Designing a minibinder against an EfeO-type cupredoxin-like domain

Our target is an EfeO-type cupredoxin-like domain-containing protein from Mycobacteriales, possibly just one domain of it. The site consists mostly of loops, with a few strand residues alongside.

The target sequence is: MLAAAFLSGCGGDTQSSSQSAAPLTPLPVVTSAAPASGGDIVISNMSYTVPPSVKPGQQLTIVNNDSENHTVTADANNEFDVRISGGGGRETLTAPTTPGTYPFHCKYHANMQGVLTVA

Our starting binder, 93 residues long, is: SLARRMERIVERLLRELGPENPDVRRAVRRELDRYRRGESESPAQAMGQIMSRLMGSGDERLDRIIDRAFDEPLYTDADAERFLDRLAAGLDQ

The two are predicted to dock like this:
């Protein structure tokens, strides 16, 4: 049933599924909207919320709402690597100047991943 | 063994941290205990969680040791072995 009705984008959900008390909501989708929490990239619940795209060279604010330290670290070429302290820490990241997609992760938590799209 | 090395390195890191951060010390010991009980997903995951608590809690020397250990990725058991090598090298300076 489950979502089969309109989207099987079941992705690898996975791991935090214990709290998805599966109401009639559609499958979780990657949220592309920036939240109103005062940051462009928001870290919460061991995951990133990332805007759908940013401009080349744009200054981005990263807010970490988790208690643990996290990073925003580019998967390739060390293009960026920003540490954000837990407990509401805030840092800035200057987006790459070349348009493209930039996968990134937390270096402390290898299964925390995101993608920054520069357009 | 990897587990024994990890325990010895973590205890050395806690000595570098000193007594001044009791909440961090307790959090690190809790993560180490979870690893000892087989409750961590992997040695790399356990190490990453421990470093996430330690970074920024000690002095600049400790932060530099941890930063240099992350010069290479920490995903696999083999990564964890090399990570411990880099931590030990920093501590031995």
């Amino acid at each position: 049933m489950l979502a089969a009705a309109f989207l099987s984008g079941c992705g690898g959900d996975t791991q935090s599924s214990s709290q998805s008390a599966a109401p009639l909501t559609p499958l979780p989708v990657v949220t592309s909207a920036a939240p109103a929490s005062g940051g462009d990239i928001v870290i919460s619940n061991m995951s990133y919320t990332v805007p759908p795209s940013v401009k080349p060279g744009q200054q981005l604010t990263i807010v970490n709402n988790d208690s643990e330290n996290h990073t925003v670290t580019a998967d390739a070429n060390n293009e960026f690597d920003v540490r954000i302290s837990g407990g509401g820490g805030r840092e800035t990241l200057t987006a790459p100047t070349t348009p493209g997609t930039y996968p990134f992760h937390c270096k402390y938590h290898a299964n925390m991943q995101g993608v920054l799209t520069v357009a | 063994s990897l587990a024994r090395r990890m325990e010895r390195i973590v205890e050395r890191l806690l000595r570098e941290l000193g007594p001044e951060n009791p909440d961090v010390r307790r959090a690190v010991r809790r993560e180490l205990d979870r690893y000892r009980r087989g409750e961590s997903e992997s040695p790399a995951q356990a190490m990453g969680q421990i470093m996430s608590r330690l970074m920024g809690s000690g002095d600049e020397r400790l932060d530099r040791i941890i930063d240099r250990a992350f010069d290479e990725p920490l995903y696999t058991d083999a990564d964890a072995e090399r990570f411990l090598d880099r931590l030990a090298a920093g501590l031995d300076q």

Every structure and binding outcome here comes from prediction, and none from measurement.

At the outset, the binder's Q49 hydrogen-bonds to target H109, while its S52, M55, F70 and Y75 also meet the site. Edits are always to the binder, and we compare each trial with the best design so far, the reference.

Trial 1. We begin with two loop edits, M55→H and F70→L. M55 rests against target R83 and hydrogen-bonds through its backbone to N69, while F70 lies against target K107 and Y108. The result is a large predicted loss. No reliable binding arrangement emerges, so we cannot blame either edit individually.

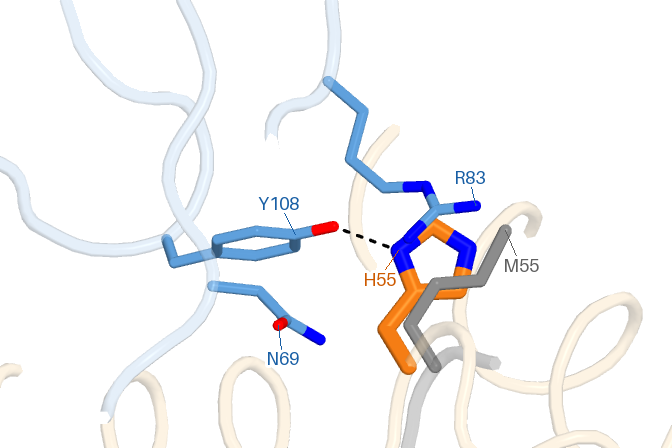
M55→H near target N69, R83 and Y108, with the old side chain gray, the new one orange and target residues blue. Throughout, dashed lines are the polar contacts of just the one model drawn; the text counts only contacts that most of the models share.

Trial 2. R53→H changes a third-helix arginine that only grazes target S67 and E68. This is predicted to destabilize the complex severely. The binder can no longer be placed with confidence. Such light contacts hardly explain that, though histidine may lack the reach or charge this spot favors.

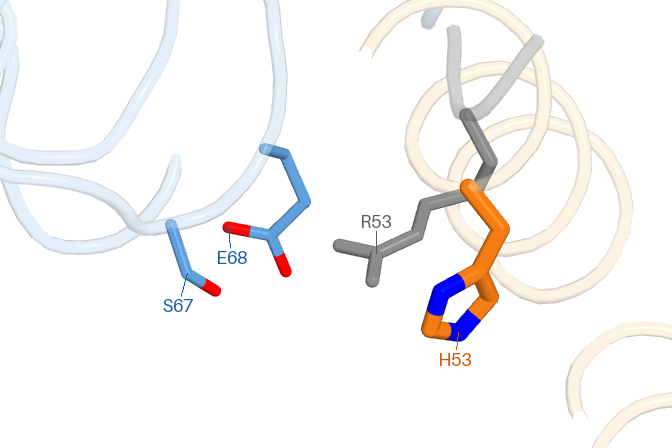
R53→H near target S67 and E68.

Trial 3. Now we pair V24→I with S52→E. V24, in the second helix, has no lasting target contact; S52, in the third, hydrogen-bonds with target N69 and touches Y108. The modelled interaction gets weaker. E52 keeps those contacts and presses against target E68 and N69, but binder M55 loses its backbone bond to N69. Adjacent negative charges may be the trouble, though the edits are not separated.

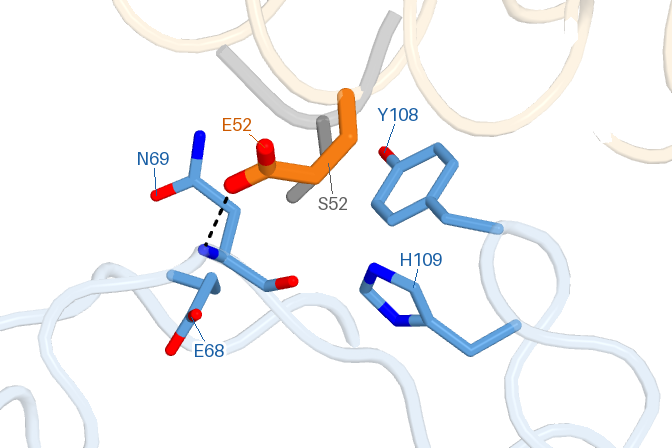
S52→E with target E68, N69, Y108 and H109.

Trial 4. M55→H comes with E72→R. M55 meets target N69 and R83, whereas loop residue E72 has no regular partner on the target. We get a predicted gain, and both edits enter the reference. H55 keeps the methionine's contacts, and also lies against target Y108 and hydrogen-bonds to it. Binder M51 joins in at Y108, S52 rearranges its bonds with target N69, and Y75 bonds to the backbone of target A110. A polar ring plausibly suits the neighboring tyrosine, but R72, although it makes no persistent contact, may share the credit.

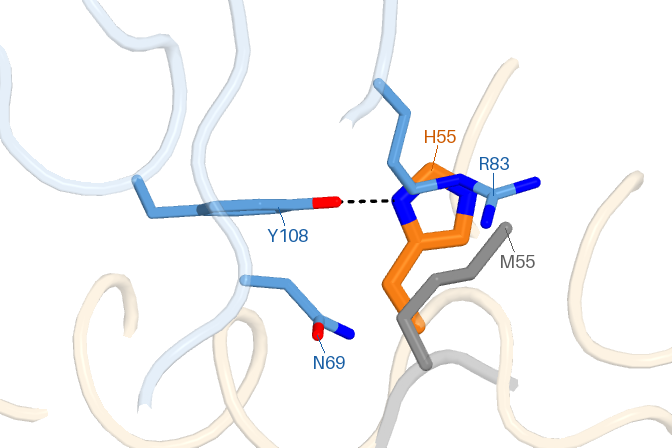
M55→H with target N69, R83 and Y108.

Trial 5. Here the edits are S52→T and Y75→M. S52 bonds with target N69 and touches Y108; Y75, in a loop, covers target A110 and hydrogen-bonds to its backbone and to Q113. Predicted binding suffers a large loss, with no dependable model of the complex. Threonine's branch could crowd the close backbone approach, or methionine could be a poor substitute for the ring.

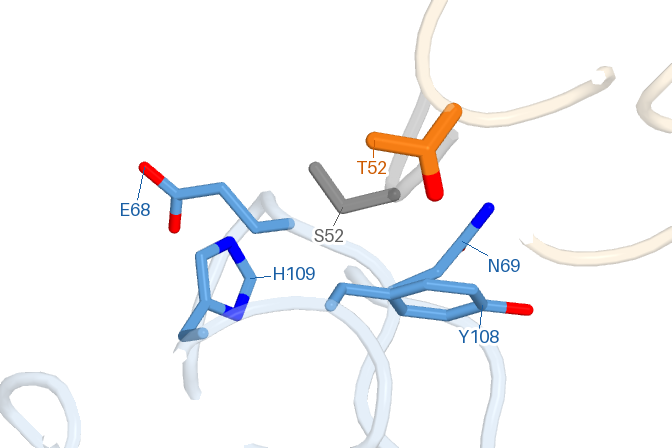
S52→T near target E68, N69, Y108 and H109.

Trial 6. F70→L, by itself, replaces the ring lying against target K107 and Y108. It is predicted to stabilize the complex, and we carry it forward. Leucine keeps both partners. Binder S52 now touches target E68, R53 bonds to the backbone of target S67, and P73 meets target K107, although Y75 gives up its hydrogen bonds. The smaller side chain may let the surfaces settle closer. This design differs from trial 1 only by R72, so that residue seems to matter, for reasons the contacts do not reveal.

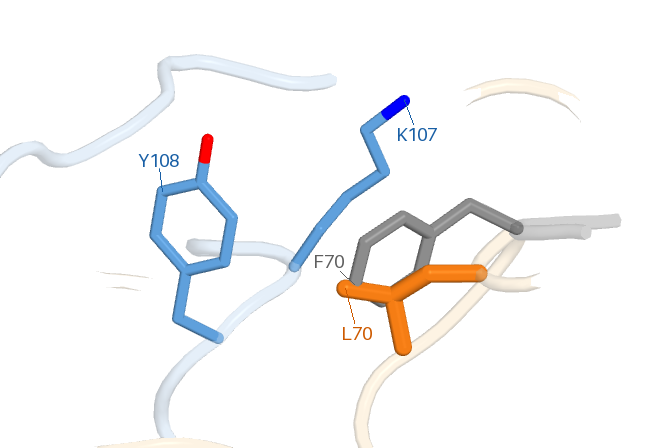
F70→L with target K107 and Y108.

Trial 7. D71→N and P73→K change the same loop. D71 just brushes target K107, while P73 nestles against target H105, K107 and A110. The modelled interaction gets much weaker. N71 drifts out of contact and K73 retains only H105. New bonds to target R83, from binder H55 and D67, do not compensate. Losing proline's compact fit is a likely contributor.

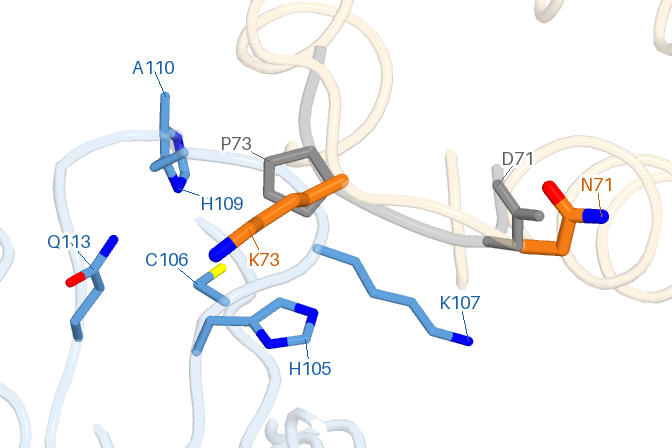
P73→K and D71→N, with target residues including H105, K107 and A110.

Trial 8. L70→A trims the leucine that contacts target K107 and Y108. A large predicted loss follows. Alanine scarcely reaches K107 and misses Y108. So although leucine outdoes phenylalanine here, the position apparently needs enough hydrophobic bulk to span the lysine's carbon chain and the tyrosine ring.

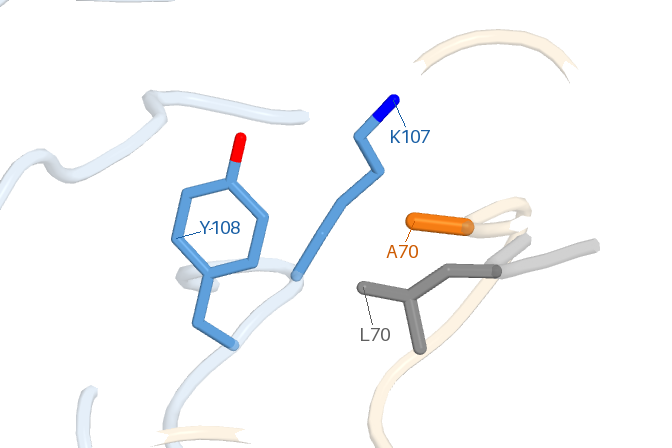
L70→A with target K107 and Y108.

Trial 9. V24→I alone alters a second-helix residue that stays clear of the target. Predicted binding is essentially unchanged, and the reference stands. Isoleucine also stays clear. This points to S52→E as the probable culprit in trial 3, though the background has since changed.

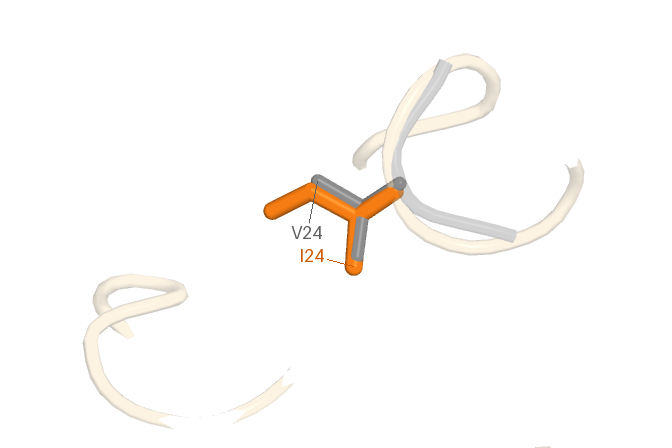
V24→I, with no target residue close enough to draw.

Trial 10. We combine P73→A with L74→Y. P73 fits against target H105, K107 and A110, and its loop neighbor L74 skims A110. The pair is predicted to destabilize the complex greatly. A73 makes only faint contact with H105 and K107, Y74 just grazes target K107 and Y108, and binder S52 leaves target E68. The added ring apparently cannot replace the lost packing, and may itself disturb the loop.

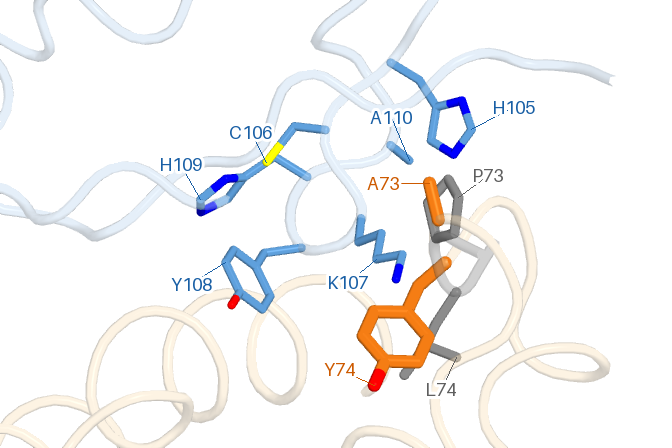
P73→A and L74→Y, with target residues including H105, K107, Y108 and A110.

Trial 11. Next come R53→Y and Y75→F. R53 hydrogen-bonds to target S67, including its backbone, and lies along E68; Y75 covers target A110. The outcome is a predicted loss. Y53 keeps a bond to S67 and the E68 contact, but not the backbone bond. F75 stays on A110, while binder P73 slips off target K107. Tyrosine may only partly imitate arginine, though the missing hydroxyl at 75 could also count.

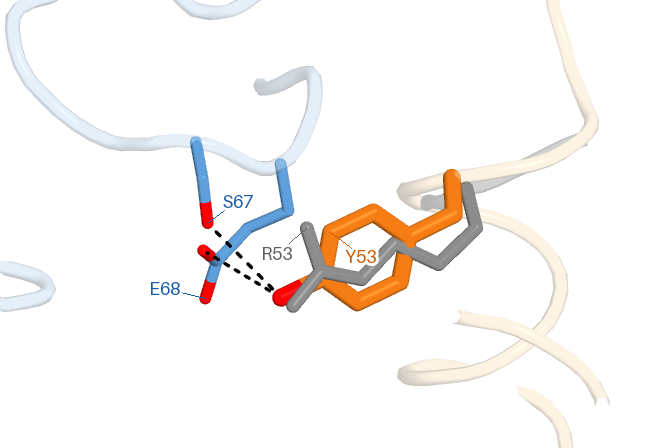
R53→Y with target S67 and E68.

Trial 12. G48→N adds a side chain where the third helix passes lightly over target Y108 and H109. The modelled interaction weakens sharply. N48 meets Y108, and new bonds form to target R83 and H105, but binder S52 loses target E68 and P73 loses H105. The extra bulk probably pushes the binder out of its preferred seat.

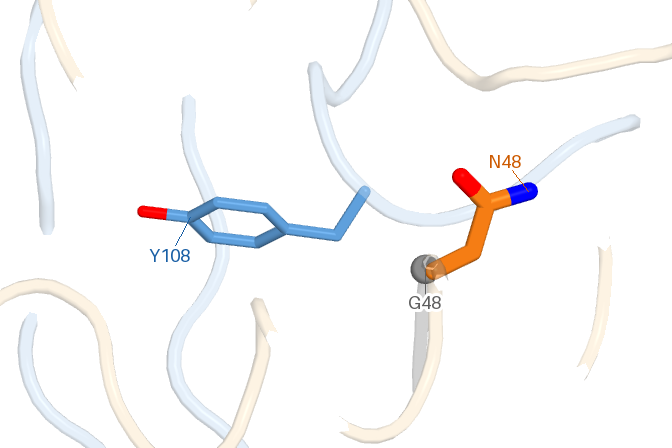
G48→N with target Y108.

Trial 13. G56→D and P73→T are both loop edits. G56 has glancing contact with target N69 and R83, and P73 sits against target H105, K107 and A110. We see a large predicted loss. D56 hydrogen-bonds to N69, but T73 loses touch with the target, and binder R53 lets go of the target's S67 backbone. Either edit could reshape its loop, since glycine is unusually flexible and proline unusually rigid.

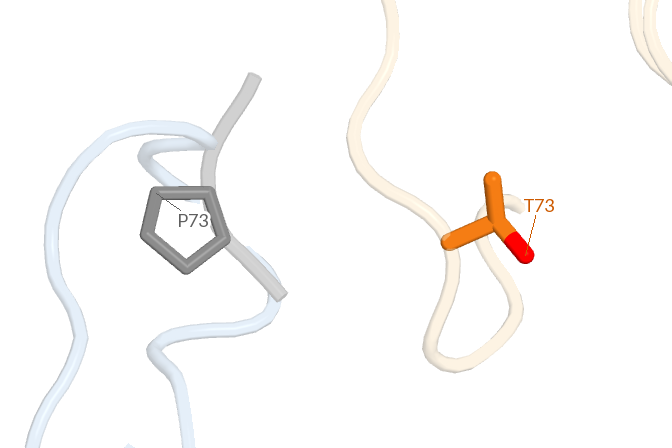
P73→T, with the old binder laid onto the new pose and no target residue close enough to draw.

Trial 14. R53→L replaces the arginine that engages target S67 and E68. This is predicted to destabilize the complex substantially. Leucine holds neither partner; binder S52 also loses E68, and L70 loses target K107. Together with histidine and tyrosine, this suggests that the position wants both length and a hydrogen-bonding tip.

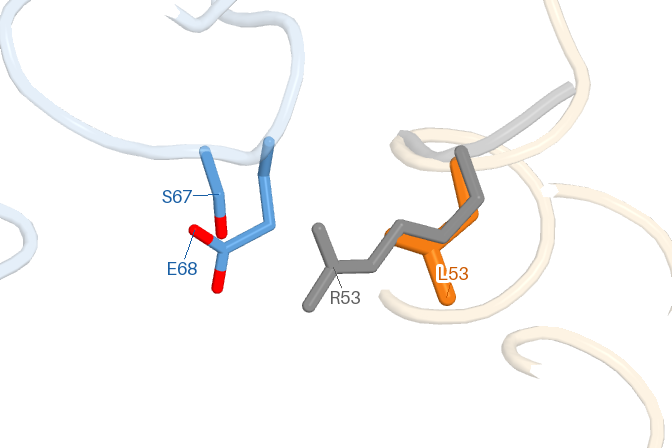
R53→L with target S67 and E68.

Trial 15. Y35→F removes a hydroxyl from the second helix, at a residue without sustained target contact. The modelled interaction stays about as strong, so we keep the reference. F35 likewise remains off the interface, and the hydroxyl appears dispensable for binding.

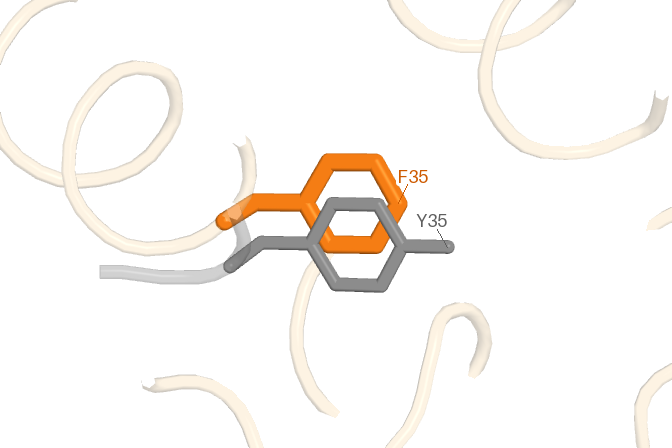
Y35→F, with no target residue close enough to draw.

Trial 16. Y75→I swaps the ring over target A110 for a branched side chain. The predicted loss is large, and the binder finds no trustworthy placement. Being hydrophobic is apparently not enough. A flat ring may matter, since phenylalanine kept this contact and the methionine variant also lacked a reliable placement.

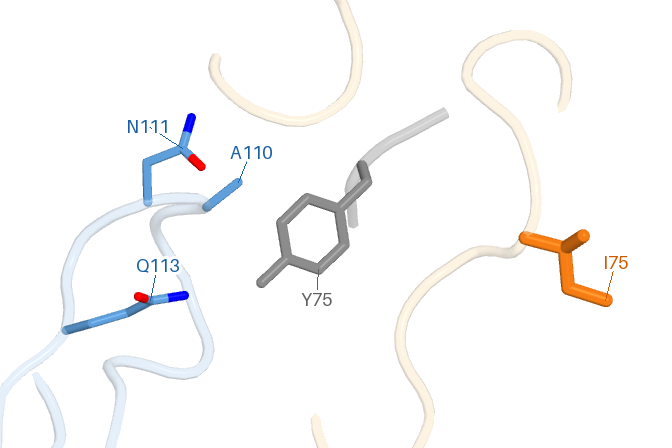
Y75→I near target A110, N111 and Q113, with the variant laid onto the earlier design's pose.

Trial 17. Now D71→E accompanies P73→K. D71 lightly touches target K107, and P73 contacts target H105, K107 and A110. The modelled interaction becomes far weaker. Neither new residue keeps a stable contact. Unlike trial 7, this retains the negative charge at 71, which casts more suspicion on the shared P73→K.

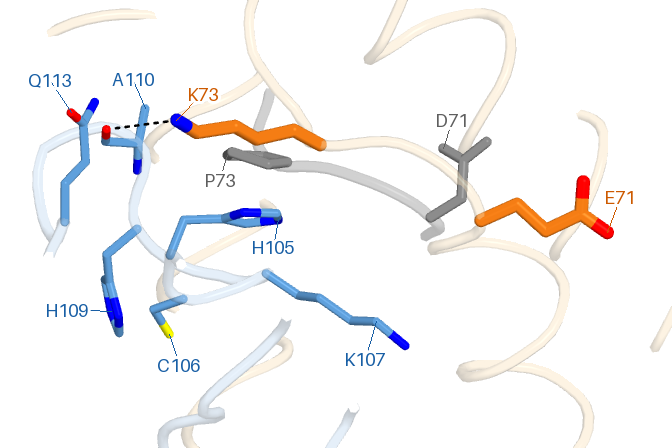
P73→K and D71→E, with target residues including H105, K107 and A110.

Trial 18. H55→F changes the histidine that bonds to target N69 and Y108 and rests against R83 and Y108. The prediction is a large loss. Phenylalanine keeps the packing and the backbone bond, but cannot hydrogen-bond to Y108. Binder P73 loses target K107, while R53 gains a salt bridge to target E68 and Y75 a bond to target A110. We infer that histidine's polarity matters beyond its ring shape.

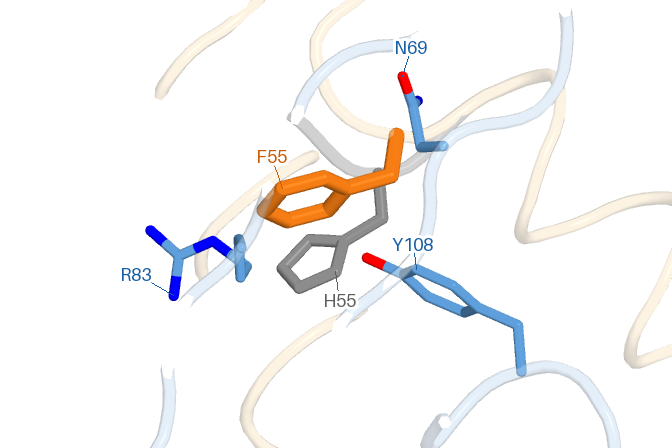
H55→F with target N69, R83 and Y108.

Trial 19. D63→W is paired with P73→E. D63, in the fourth helix, only just reaches target R83, while P73 lies against target H105, K107 and A110. Together they are predicted to destabilize the complex severely, leaving no credible binding arrangement. The result fits the other proline replacements, although the bulky tryptophan could contribute.

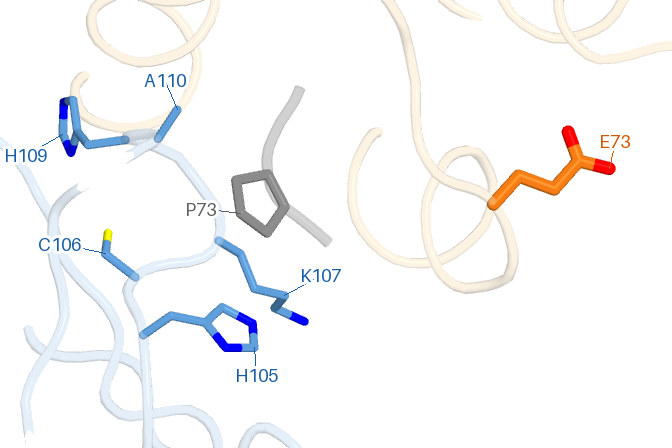
P73→E near target residues including H105, K107 and A110, with the variant laid onto the earlier design's pose.

The best design is therefore the one from trial 6, carrying M55→H, F70→L and E72→R. Its interface is confidently modelled, and it shows a large predicted gain over the start.

Its sequence is: SLARRMERIVERLLRELGPENPDVRRAVRRELDRYRRGESESPAQAMGQIMSRLHGSGDERLDRIIDRALDRPLYTDADAERFLDRLAAGLDQ

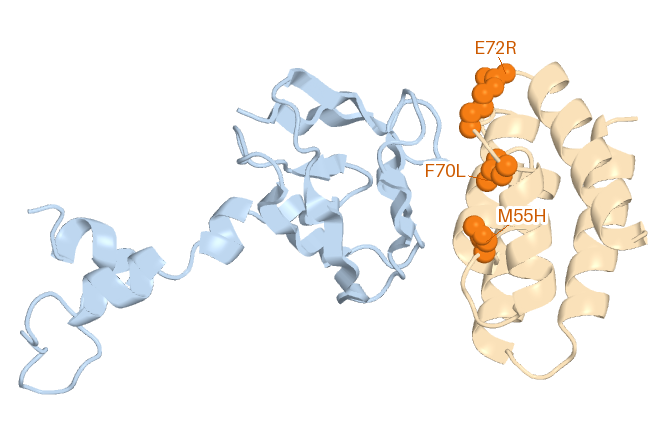
The whole final complex, with the target pale blue, the binder pale orange and side chains that differ from the start as orange spheres.

So what does this target want? The predictions favor a binder that surrounds target Y108, using M51, S52, a hydrogen-bonding histidine at 55 and a medium-sized hydrophobic leucine at 70. Along target S67, E68 and N69, they favor a small serine at 52, backbone bonds from 52 and 55, and a long, polar arginine at 53. Binder Q49 bridges target E68 and H109, but was never varied.

Across target H105, K107 and A110, the models prefer proline at 73, though it was only ever replaced alongside another edit, with tyrosine at 75 covering A110. Arginine at 72 appears helpful without a direct contact.

The predictions argue against bulk at 48, probably an acid at 52, shorter side chains at 53, a nonpolar ring at 55, alanine at 70 and losing the ring at 75. Conservative edits at 24 and 35 make little difference, and new hydrogen bonds do not appear to pay when the existing fit is disturbed.